The target is tubulin-specific chaperone A from Agaricales.

Target sequence: MSDINNLKRQLKIKTGAAKRLFKEKGLYQKEAEEMKRKLDKLRADGVPEDEWEVKNTARLCEESNKMIQDSSERLGSTVTELRQTIVAAKKEATLAKDTDLLAAEEILEAASI

Starting antibody Fv, with its heavy chain (HC) and light chain (LC) each numbered sequentially: VH: QVQLQESGPGLVKPSETLSLTCTVSGFSSKPFSVHWVRQAPGKGLEWLGVILLTGLTGYNTPFTSRLTISVDTSKNQFSLKLSSVTAADTAVYYCARLSLFDTSHWGQGTLVTVSS VL: EIVLTQSPDFQSVTPKEKVTITCRASQSVLEFLHWYQQKPDQSPKLLIKHASTLESGIPSRFSGSGSGTDFTLTINSLEAEDAATYYCQQGLRRPVTFGQGTKLEIK

Modelled complex:
């Protein structure tokens, strides 16, 4: 009994953390794509590499990529903990249609792409 | 309960596009993904990619430039297109539910031969 | 990418004997390692999930053990119908990867 209630609590906590980190990573990916497109256009237009706009756009692109890496690492460890909690929860027949379990499976599938 | 069935042409000419359909029955409202796996004659299993019902895809790195996986949720159909095929793409192609946590379900497979 | 290396690649075995197949992962997959059986002209059939959980309908002579990087599939008393190729598969990280296979034949 207490083990089932603890699993449900862990599912909610870890699913929430995974959703927040997944959203955060997505935002940085979109930002990096925007900066990369801007940089590619500047270079295609022949803007010199020493021009401030080229340097600044390249720096912003690099920083966005670092944030993607950081959020991916944090998401990876959260996903691993959530995966173990899901395996434990799926051994309990009473949780088979639990909405927190289904939500946890959904975010894990998305984050594992 | 879930059943998957591959279909498509068994013979494809080199340089053309291989196109397959996977029809899924017994589908539930649970999170669901379809994986594509192939097996060249006498060889092992090679994972190609996955698609979620949302349309989100993940591809194995060697195939990212040639592979497109798609879904038509109104027909419970998943599609695979592999462009610019060669003899090396001759294989049995499977669609499968490779559950992270539950049992797996595989289609029976369909042989695709790439030959002139 | 996580590489799975099976041993042996091939084994010719006598009925009723115990058979052991190993799978070694290039990095930890925790317990997320699965075993499949594939007979000629058939799709793979799940035997063991999560390293040691026997799939419903699979004979109890099959068992699995291990965690992390080293895993074992055991067939306790081999039967003729167990002649097949066996694969391990990791389900922790994408791309999904399979071992190269272990072919069992009956003497």
């Amino acid at each position: 009994m207490s083990d089932i209630n603890n699993l449900k609590r862990q599912l909610k906590i870890k699913t929430g953390a995974a959703k927040r980190l997944f959203k955060e990573k997505g935002l940085y990916q979109k930002e990096a794509e925007e900066m990369k497109r801007k940089l590619d256009k500047l270079r295609a237009d022949g803007v010199p590499e020493d021009e401030w706009e080229v340097k600044n756009t390249a720096r912003l692109c690099e920083e966005s990529n670092k944030m993607i890496q950081d959020s991916s690492e944090r998401l990876g460890s959260t996903v691993t903990e959530l995966r173990q909690t899901i395996v434990a929860a799926k051994k309990e027949a009473t949780l088979a249609k639990d909405t927190d379990l289904l939500a946890a499976e959904e975010i894990l599938e998305a984050a594992s792409i | 309960q879930v059943q998957l069935q591959e279909s498509g042409p068994g013979l494809v000419k080199p340089s053309e596009t291989l196109s397959l359909t996977c029809t899924v029955s017994g589908f539930s409202s649970k999170p669901f993904s379809v994986h594509w796996v192939r097996q060249a004659p006498g060889k092992g299993l090679e994972w190609l990619g996955v698609i979620l019902l949302t349309g989100l895809t993940g591809y194995n790195t060697p195939f990212t430039s040639r592979l497109t996986i798609s879904v038509d949720t109104s027909k419970n159909q998943f599609s695979l297109k592999l462009s610019s095929v060669t003899a090396a793409d001759t294989a049995v192609y499977y669609c499968a539910r490779l559950s992270l946590f539950d049992t797996s379900h595989w289609g029976q497979g369909t042989l695709v031969t790439v030959s002139s | 990418e996580i590489v799975l290396t099976q041993s042996p690649d091939f084994q010719s075995v006598t009925p009723k004997e115990k058979v052991t197949i190993t799978c070694r992962a290039s990095q930890s997959v925790l317990e997320f390692l699965h075993w499949y059986q594939q007979k000629p002209d058939q799709s793979p059939k799940l035997l063991i999930k999560h390293a040691s959980t026997l799939e419903s309908g699979i004979p109890s002579r099959f068992s699995g053990s291990g965690s992390g990087t080293d895993f074992t599939l055991t067939i306790n008393s081999l039967e003729a119908e167990d002649a097949a190729t066996y694969y391990c598969q990791q389900g922790l990280r994408r791309p999904v990867t399979f071992g190269q296979g272990t072919k069992l034949e009956i003497k």

All structures and outcomes described here are a model's predictions, and none has been verified by experiment.

Round 1 changes LC leucine 30 to glycine and LC glycine 91 to isoleucine in the starting design, which is the first template. The leucine grazes target Thr80 and Gln84, and the glycine's backbone hydrogen bonds to target Arg83. Predicted binding is greatly reduced. The variant cannot be placed reliably on the target. A branched hydrocarbon may be a poor neighbor for the arginine's charge, though losing the leucine could also matter.

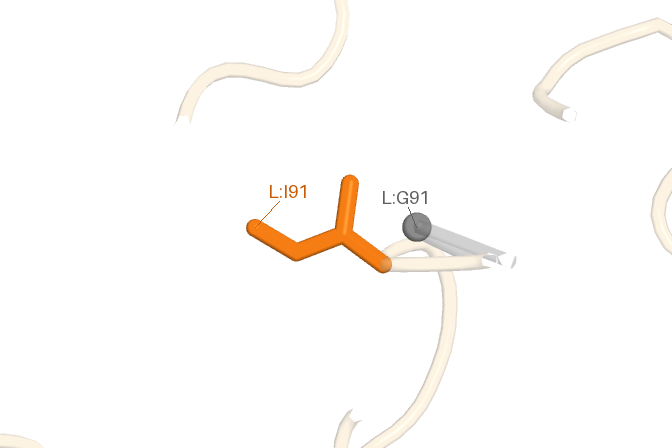
LC glycine 91 to isoleucine is overlaid on the template's pose, with the old side chain gray, the new one orange and no target residue (blue in other close-ups) near enough to draw. Only one of the repeated predictions is pictured each time, with dashes for its possible hydrogen bonds; only those that persist from model to model count as bonds in the text.

In round 2, LC histidine 50, which rests against target Val87, becomes valine. This variant is expected to be a much weaker binder. No dependable binding position emerges, perhaps because the short valine cannot cover Val87 as the flat histidine ring does.

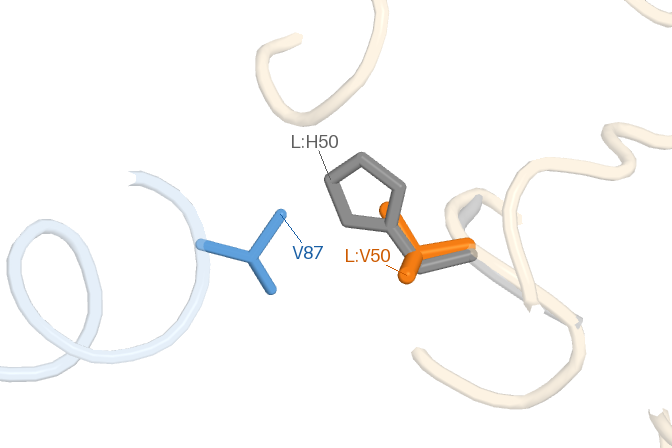
LC histidine 50 to valine is overlaid on the template's pose beside target Val87.

Round 3 pairs HC leucine 52 to glycine with HC leucine 56 to tyrosine. Both leucines lie against target Ala110 and Ile113, and HC Leu52 also meets target Glu109. The pair is predicted to impair binding severely. The new contacts are uncertain, but removing one side chain and enlarging the other plausibly spoils a hydrophobic cradle for the target's C-terminal end.

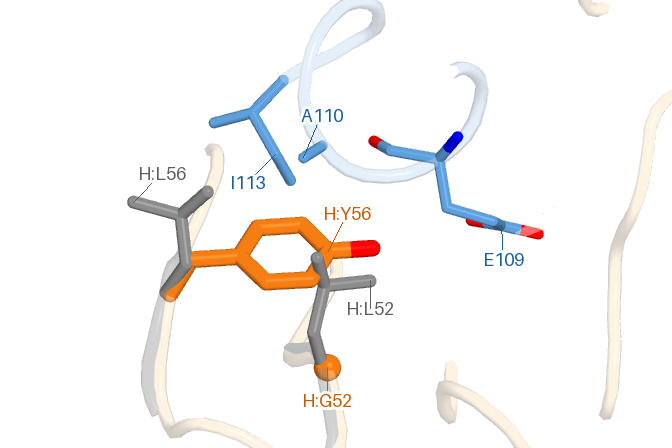
HC leucine 52 to glycine and leucine 56 to tyrosine are overlaid on the template's pose with target Glu109, Ala110 and Ile113.

Round 4 takes HC valine 50, in faint contact with target Ile113, to isoleucine. The variant underperforms in silico. Its placement is unreliable, so crowding by the extra carbon is only a possible explanation.

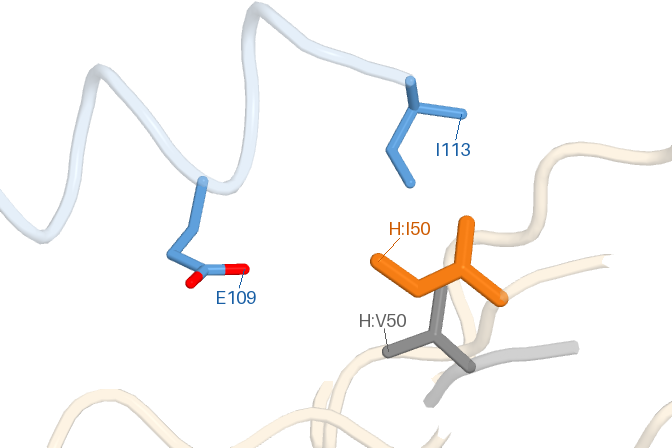
HC valine 50 to isoleucine appears with target Glu109 and Ile113.

Round 5 mutates HC leucine 100 to lysine, where the leucine sits against target Leu108 and Glu109. Predicted binding is reduced. Lysine could in principle pair with the glutamate, but no well-defined complex forms. Its positive charge may be unwelcome beside hydrophobic Leu108 and the target's nearby Arg83.

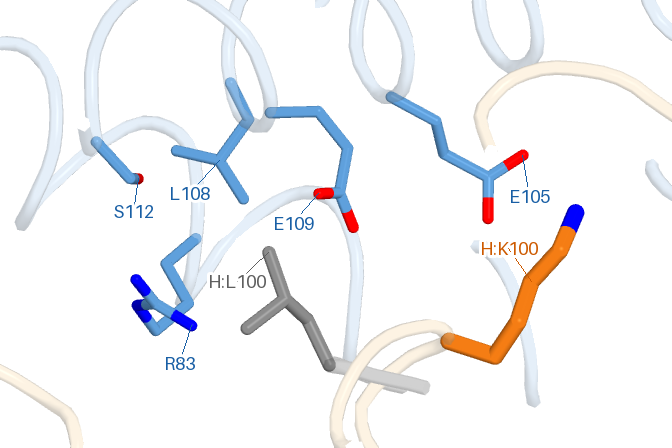
HC leucine 100 to lysine is shown among target Arg83, Glu105, Leu108, Glu109 and Ser112.

Round 6 changes the same HC leucine 100, next to target Leu108 and Glu109, to asparagine. This mutation is predicted to be roughly harmless, and the starting design remains the template. The asparagine makes no lasting contact with the target, which suggests that lysine's penalty comes from its charge or length more than from the missing leucine.

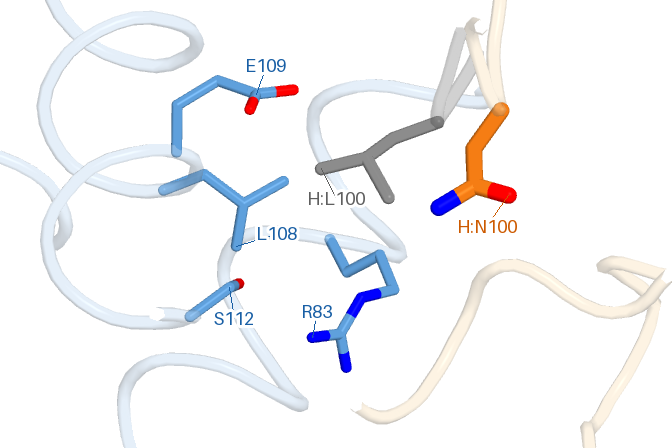
HC leucine 100 to asparagine is shown with target Arg83, Leu108, Glu109 and Ser112.

Round 7 changes HC phenylalanine 101 to valine. The ring touches target Arg83, Ile86, Val87, Lys90 and Leu108. The variant is expected to be a much stronger binder and becomes the template. Valine keeps the contacts with Ile86, Val87 and Lys90, while neighboring HC Leu100 now lies against target Arg83 and hydrogen bonds to it through the backbone. LC Leu92 loses its backbone bond to that arginine, and LC Arg94 its packing against target Ser112. The smaller hydrophobic side chain probably lets the HC loop settle better against the helix, a reminder that touching more residues need not mean fitting better.

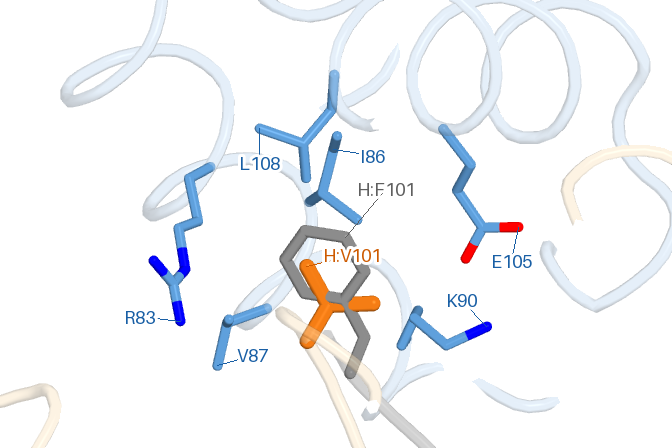
HC phenylalanine 101 to valine is shown among target Arg83, Ile86, Val87, Lys90, Glu105 and Leu108.

In round 8, HC threonine 57, which only brushes target Ile113, becomes serine. Predicted binding is sharply reduced. The complex is poorly defined, and so marginal a contact does not explain why losing a methyl group costs this much.

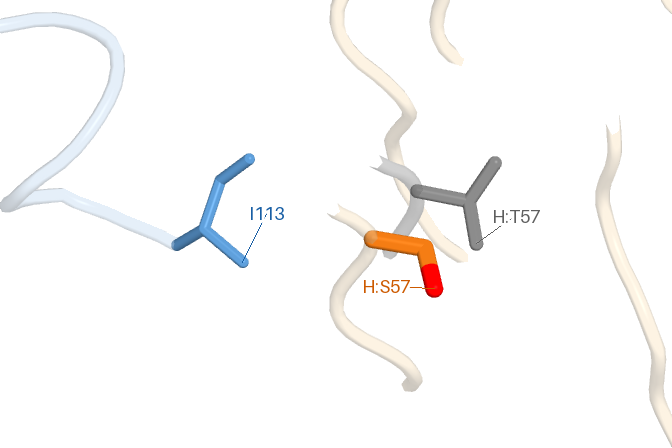
HC threonine 57 to serine appears beside target Ile113.

Round 9 combines HC leucine 56 to phenylalanine with LC histidine 50 to glycine. The leucine contacts target Ile113, and the histidine target Val87. Together the mutations are predicted to be very harmful. There is no trustworthy structure to inspect, and either added bulk near Ile113 or lost cover over Val87 could be responsible.

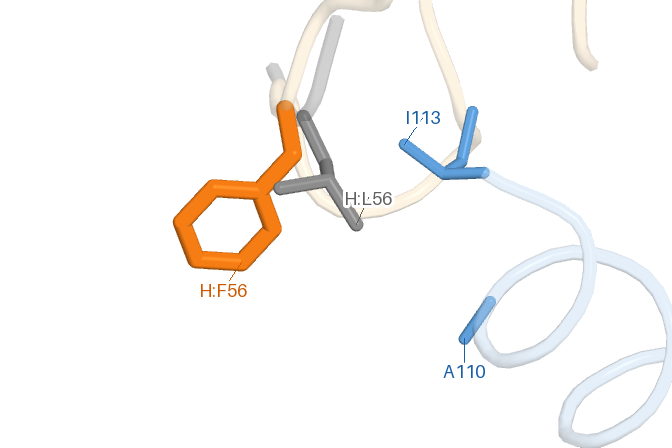
HC leucine 56 to phenylalanine is overlaid on the template's pose with target Ala110 and Ile113.

Round 10 changes HC lysine 30 to tyrosine and LC glutamate 31 to aspartate. The lysine has no persistent target contact, while the glutamate hydrogen bonds to target Gln84. The variant underperforms badly in silico. The antibody adopts a different pose, with the tyrosine lying against target Tyr28 and making a backbone hydrogen bond to it, and the aspartate forming a salt bridge with target Arg37. These contacts look favorable individually but apparently do not make up for the original interface.

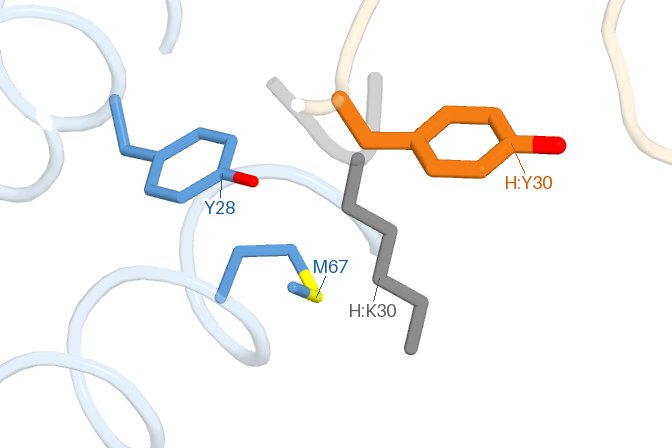
HC lysine 30 to tyrosine is shown near target Tyr28 and Met67, with the template overlaid on the new pose.

Round 11 mutates both HC aspartate 102 and LC histidine 50 to isoleucine. The old residues rest against target Lys90 and Val87, respectively. A far weaker binder is expected. No clear binding mode emerges. Every replacement of LC His50 accompanies a large loss, which suggests that its ring matters, although removing a negative charge beside Lys90 may contribute here.

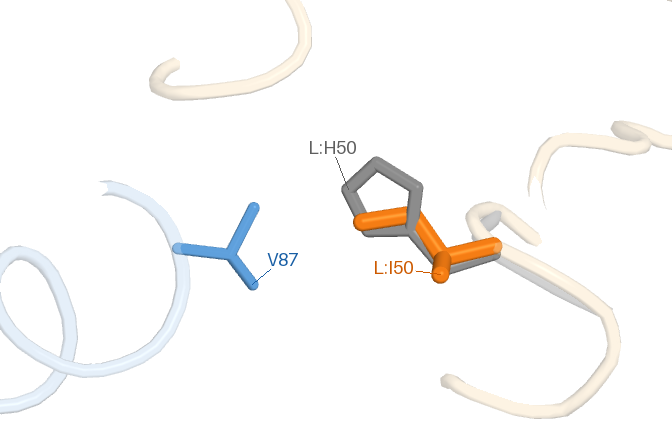
LC histidine 50 to isoleucine is overlaid on the template's pose beside target Val87.

Round 12 brings LC glutamate 31 to glutamine and LC glycine 91 to aspartate. The glutamate hydrogen bonds to target Gln84, and the glycine's backbone to target Arg83. Predicted binding is improved, and both mutations join HC Val101 in the template. The glutamine only skims Gln84, whereas the aspartate keeps the backbone bond and adds a salt bridge to Arg83. That charge pairing is the likeliest source of the gain, though neither mutation is tested alone.

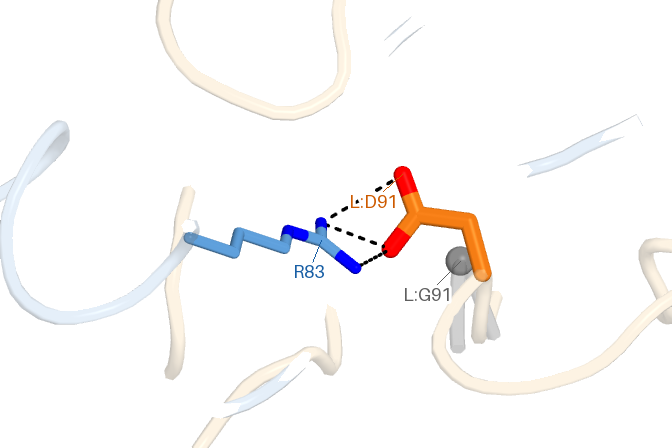
LC glycine 91 to aspartate appears with target Arg83.

Round 13 changes HC leucine 100 to proline and LC phenylalanine 32 to serine. The leucine contacts target Arg83 and Leu108 and has a backbone bond to the arginine, while the phenylalanine lies over target Arg83 and Gln84. The combination is predicted to impair binding. Proline touches target Leu108 and Glu109 but lets go of Arg83, which serine scarcely reaches. Salt bridges appear from HC Arg97 to target Glu109 and from HC Asp102 to target Lys90, yet seem unable to offset the looser hold on Arg83.

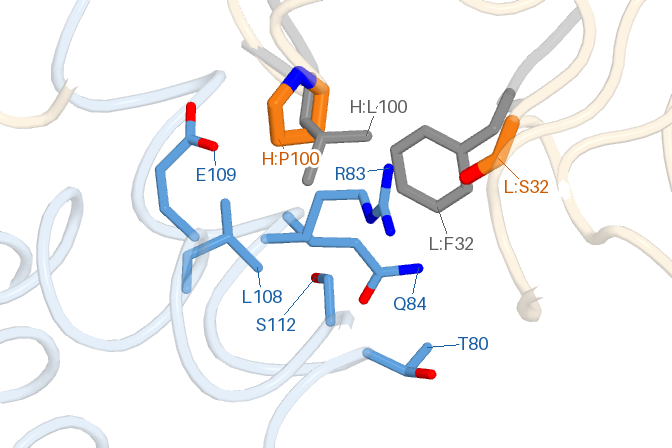
HC leucine 100 to proline and LC phenylalanine 32 to serine are shown with target Thr80, Arg83, Gln84, Leu108, Glu109 and Ser112.

Round 14 tries HC threonine 57 to serine on the current template, where the threonine still grazes target Ile113. Predicted binding is essentially unchanged, and the threonine stays. Serine makes the same faint contact. The contacts do not explain the contrast with round 8, which may reflect the different template or variability in the prediction.

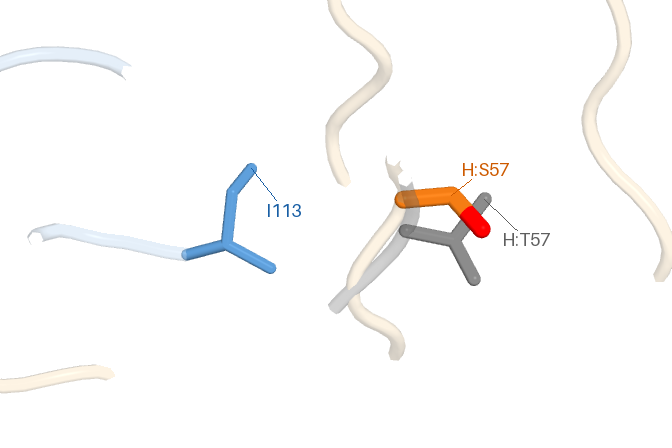
HC threonine 57 to serine is drawn next to target Ile113.

Round 15 changes HC lysine 30 to asparagine and LC alanine 51 to threonine, at positions with no consistent target contact. The pair is predicted to be about neutral and is not carried forward. Neither new residue engages the target, which probably explains the tolerance.

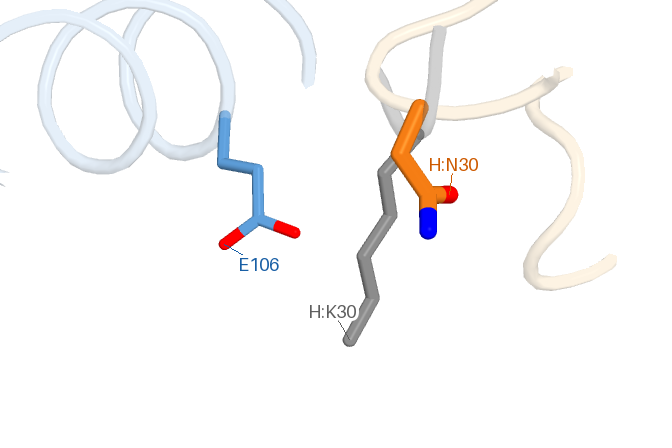
HC lysine 30 to asparagine appears with target Glu106.

In round 16, HC serine 33 becomes asparagine and LC phenylalanine 32 becomes aspartate. The serine hydrogen bonds to target Glu109, and the ring covers target Arg83 and Gln84. The variant is expected to be a much weaker binder. Its position on the target is unresolved. Aspartate could attract the arginine but lacks a broad surface to lay against it, and asparagine may not fit where serine bonds, so either could be at fault.

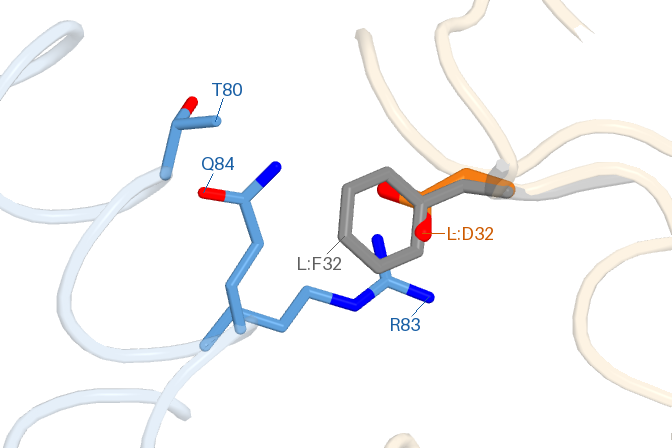
LC phenylalanine 32 to aspartate is overlaid on the template's pose with target Thr80, Arg83 and Gln84.

Round 17 takes LC phenylalanine 32, lying over target Arg83 and Gln84, to tyrosine. Predicted binding is about the same, so the template keeps phenylalanine. Tyrosine holds the contact with Arg83 but not Gln84, and HC Asp102 gains a salt bridge to target Lys90 while nearing the like charge of target Glu105. Set beside the serine and aspartate variants, this suggests that the aromatic ring is the useful feature.

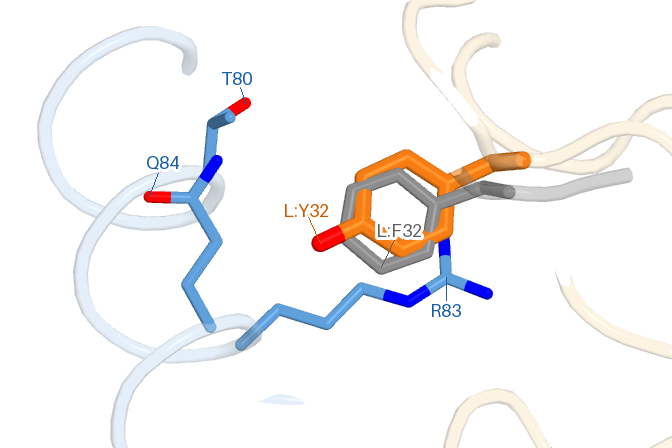
LC phenylalanine 32 to tyrosine is shown with target Thr80, Arg83 and Gln84.

Round 18 combines HC leucine 52 to lysine with LC aspartate 91 to glutamate. The leucine nestles against target Glu109, Ala110 and Ile113, and the aspartate holds target Arg83 by a salt bridge and a backbone bond. The variant underperforms in silico. Glutamate preserves both links, while lysine touches Ile113 and hydrogen bonds to the backbone of target Glu109, Ala110 and Ser112. Elsewhere, HC Asp102 pairs with target Lys90, and HC Lys30 pairs with target Glu105 but approaches the like-charged Lys90. HC Pro31 loses contact with target Glu105, and LC Arg94 loses a hydrogen bond to the backbone of target Ser112. The new bonds may not repay the cost of burying a charge in the leucine's place, though the longer glutamate could also shift the fit.

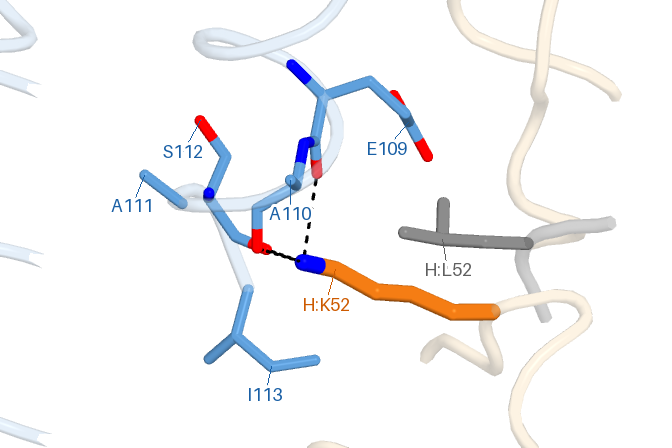
HC leucine 52 to lysine is shown with target Glu109, Ala110, Ala111, Ser112 and Ile113.

The highest-ranked design is the round 12 template, carrying HC phenylalanine 101 to valine, LC glutamate 31 to glutamine and LC glycine 91 to aspartate. It is expected to be a much stronger binder than the start, and its interface is modelled with moderate confidence.

Final sequence: VH: QVQLQESGPGLVKPSETLSLTCTVSGFSSKPFSVHWVRQAPGKGLEWLGVILLTGLTGYNTPFTSRLTISVDTSKNQFSLKLSSVTAADTAVYYCARLSLVDTSHWGQGTLVTVSS VL: EIVLTQSPDFQSVTPKEKVTITCRASQSVLQFLHWYQQKPDQSPKLLIKHASTLESGIPSRFSGSGSGTDFTLTINSLEAEDAATYYCQQDLRRPVTFGQGTKLEIK

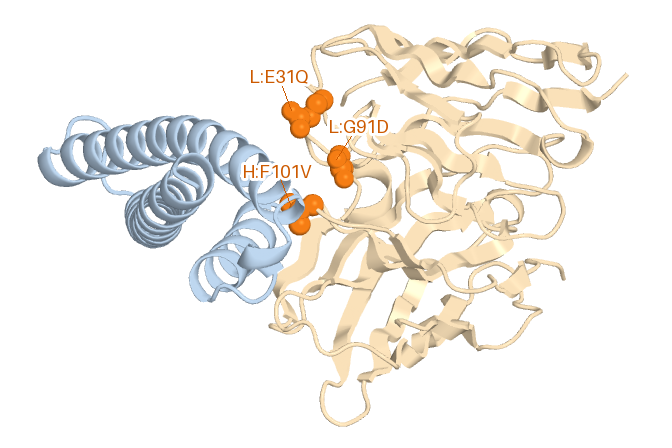
The whole final complex is shown with the target pale blue, the binder pale orange and the side chains that differ from the start as orange spheres.

On this mostly helical site, the predictions favor a binder that surrounds target Arg83, with aspartate at LC 91 for a salt bridge, an aromatic ring at LC 32, and backbone hydrogen bonds from LC 91 and HC Leu100. Against target Ile86, Val87 and Lys90, they favor a compact hydrophobic valine at HC 101, flanked by LC His50 on Val87 and HC Asp102 on Lys90. Toward the target's C-terminus, they favor keeping leucines at HC 52 and 56 around Ile113, supported by HC Pro31 against the helix and by hydrogen bonds from HC Ser33 to target Glu109 and from LC Arg94 to the backbone of target Ser112.

Single mutations argue against phenylalanine at HC 101, lysine at HC 100, isoleucine at HC 50 and valine at LC 50. Paired mutations argue, less directly, against removing the ring at LC 32, placing isoleucine at LC 91 or replacing the leucines at HC 52 and 56. Overall, the predictions favor adding polar contacts only where the close hydrophobic fit is preserved.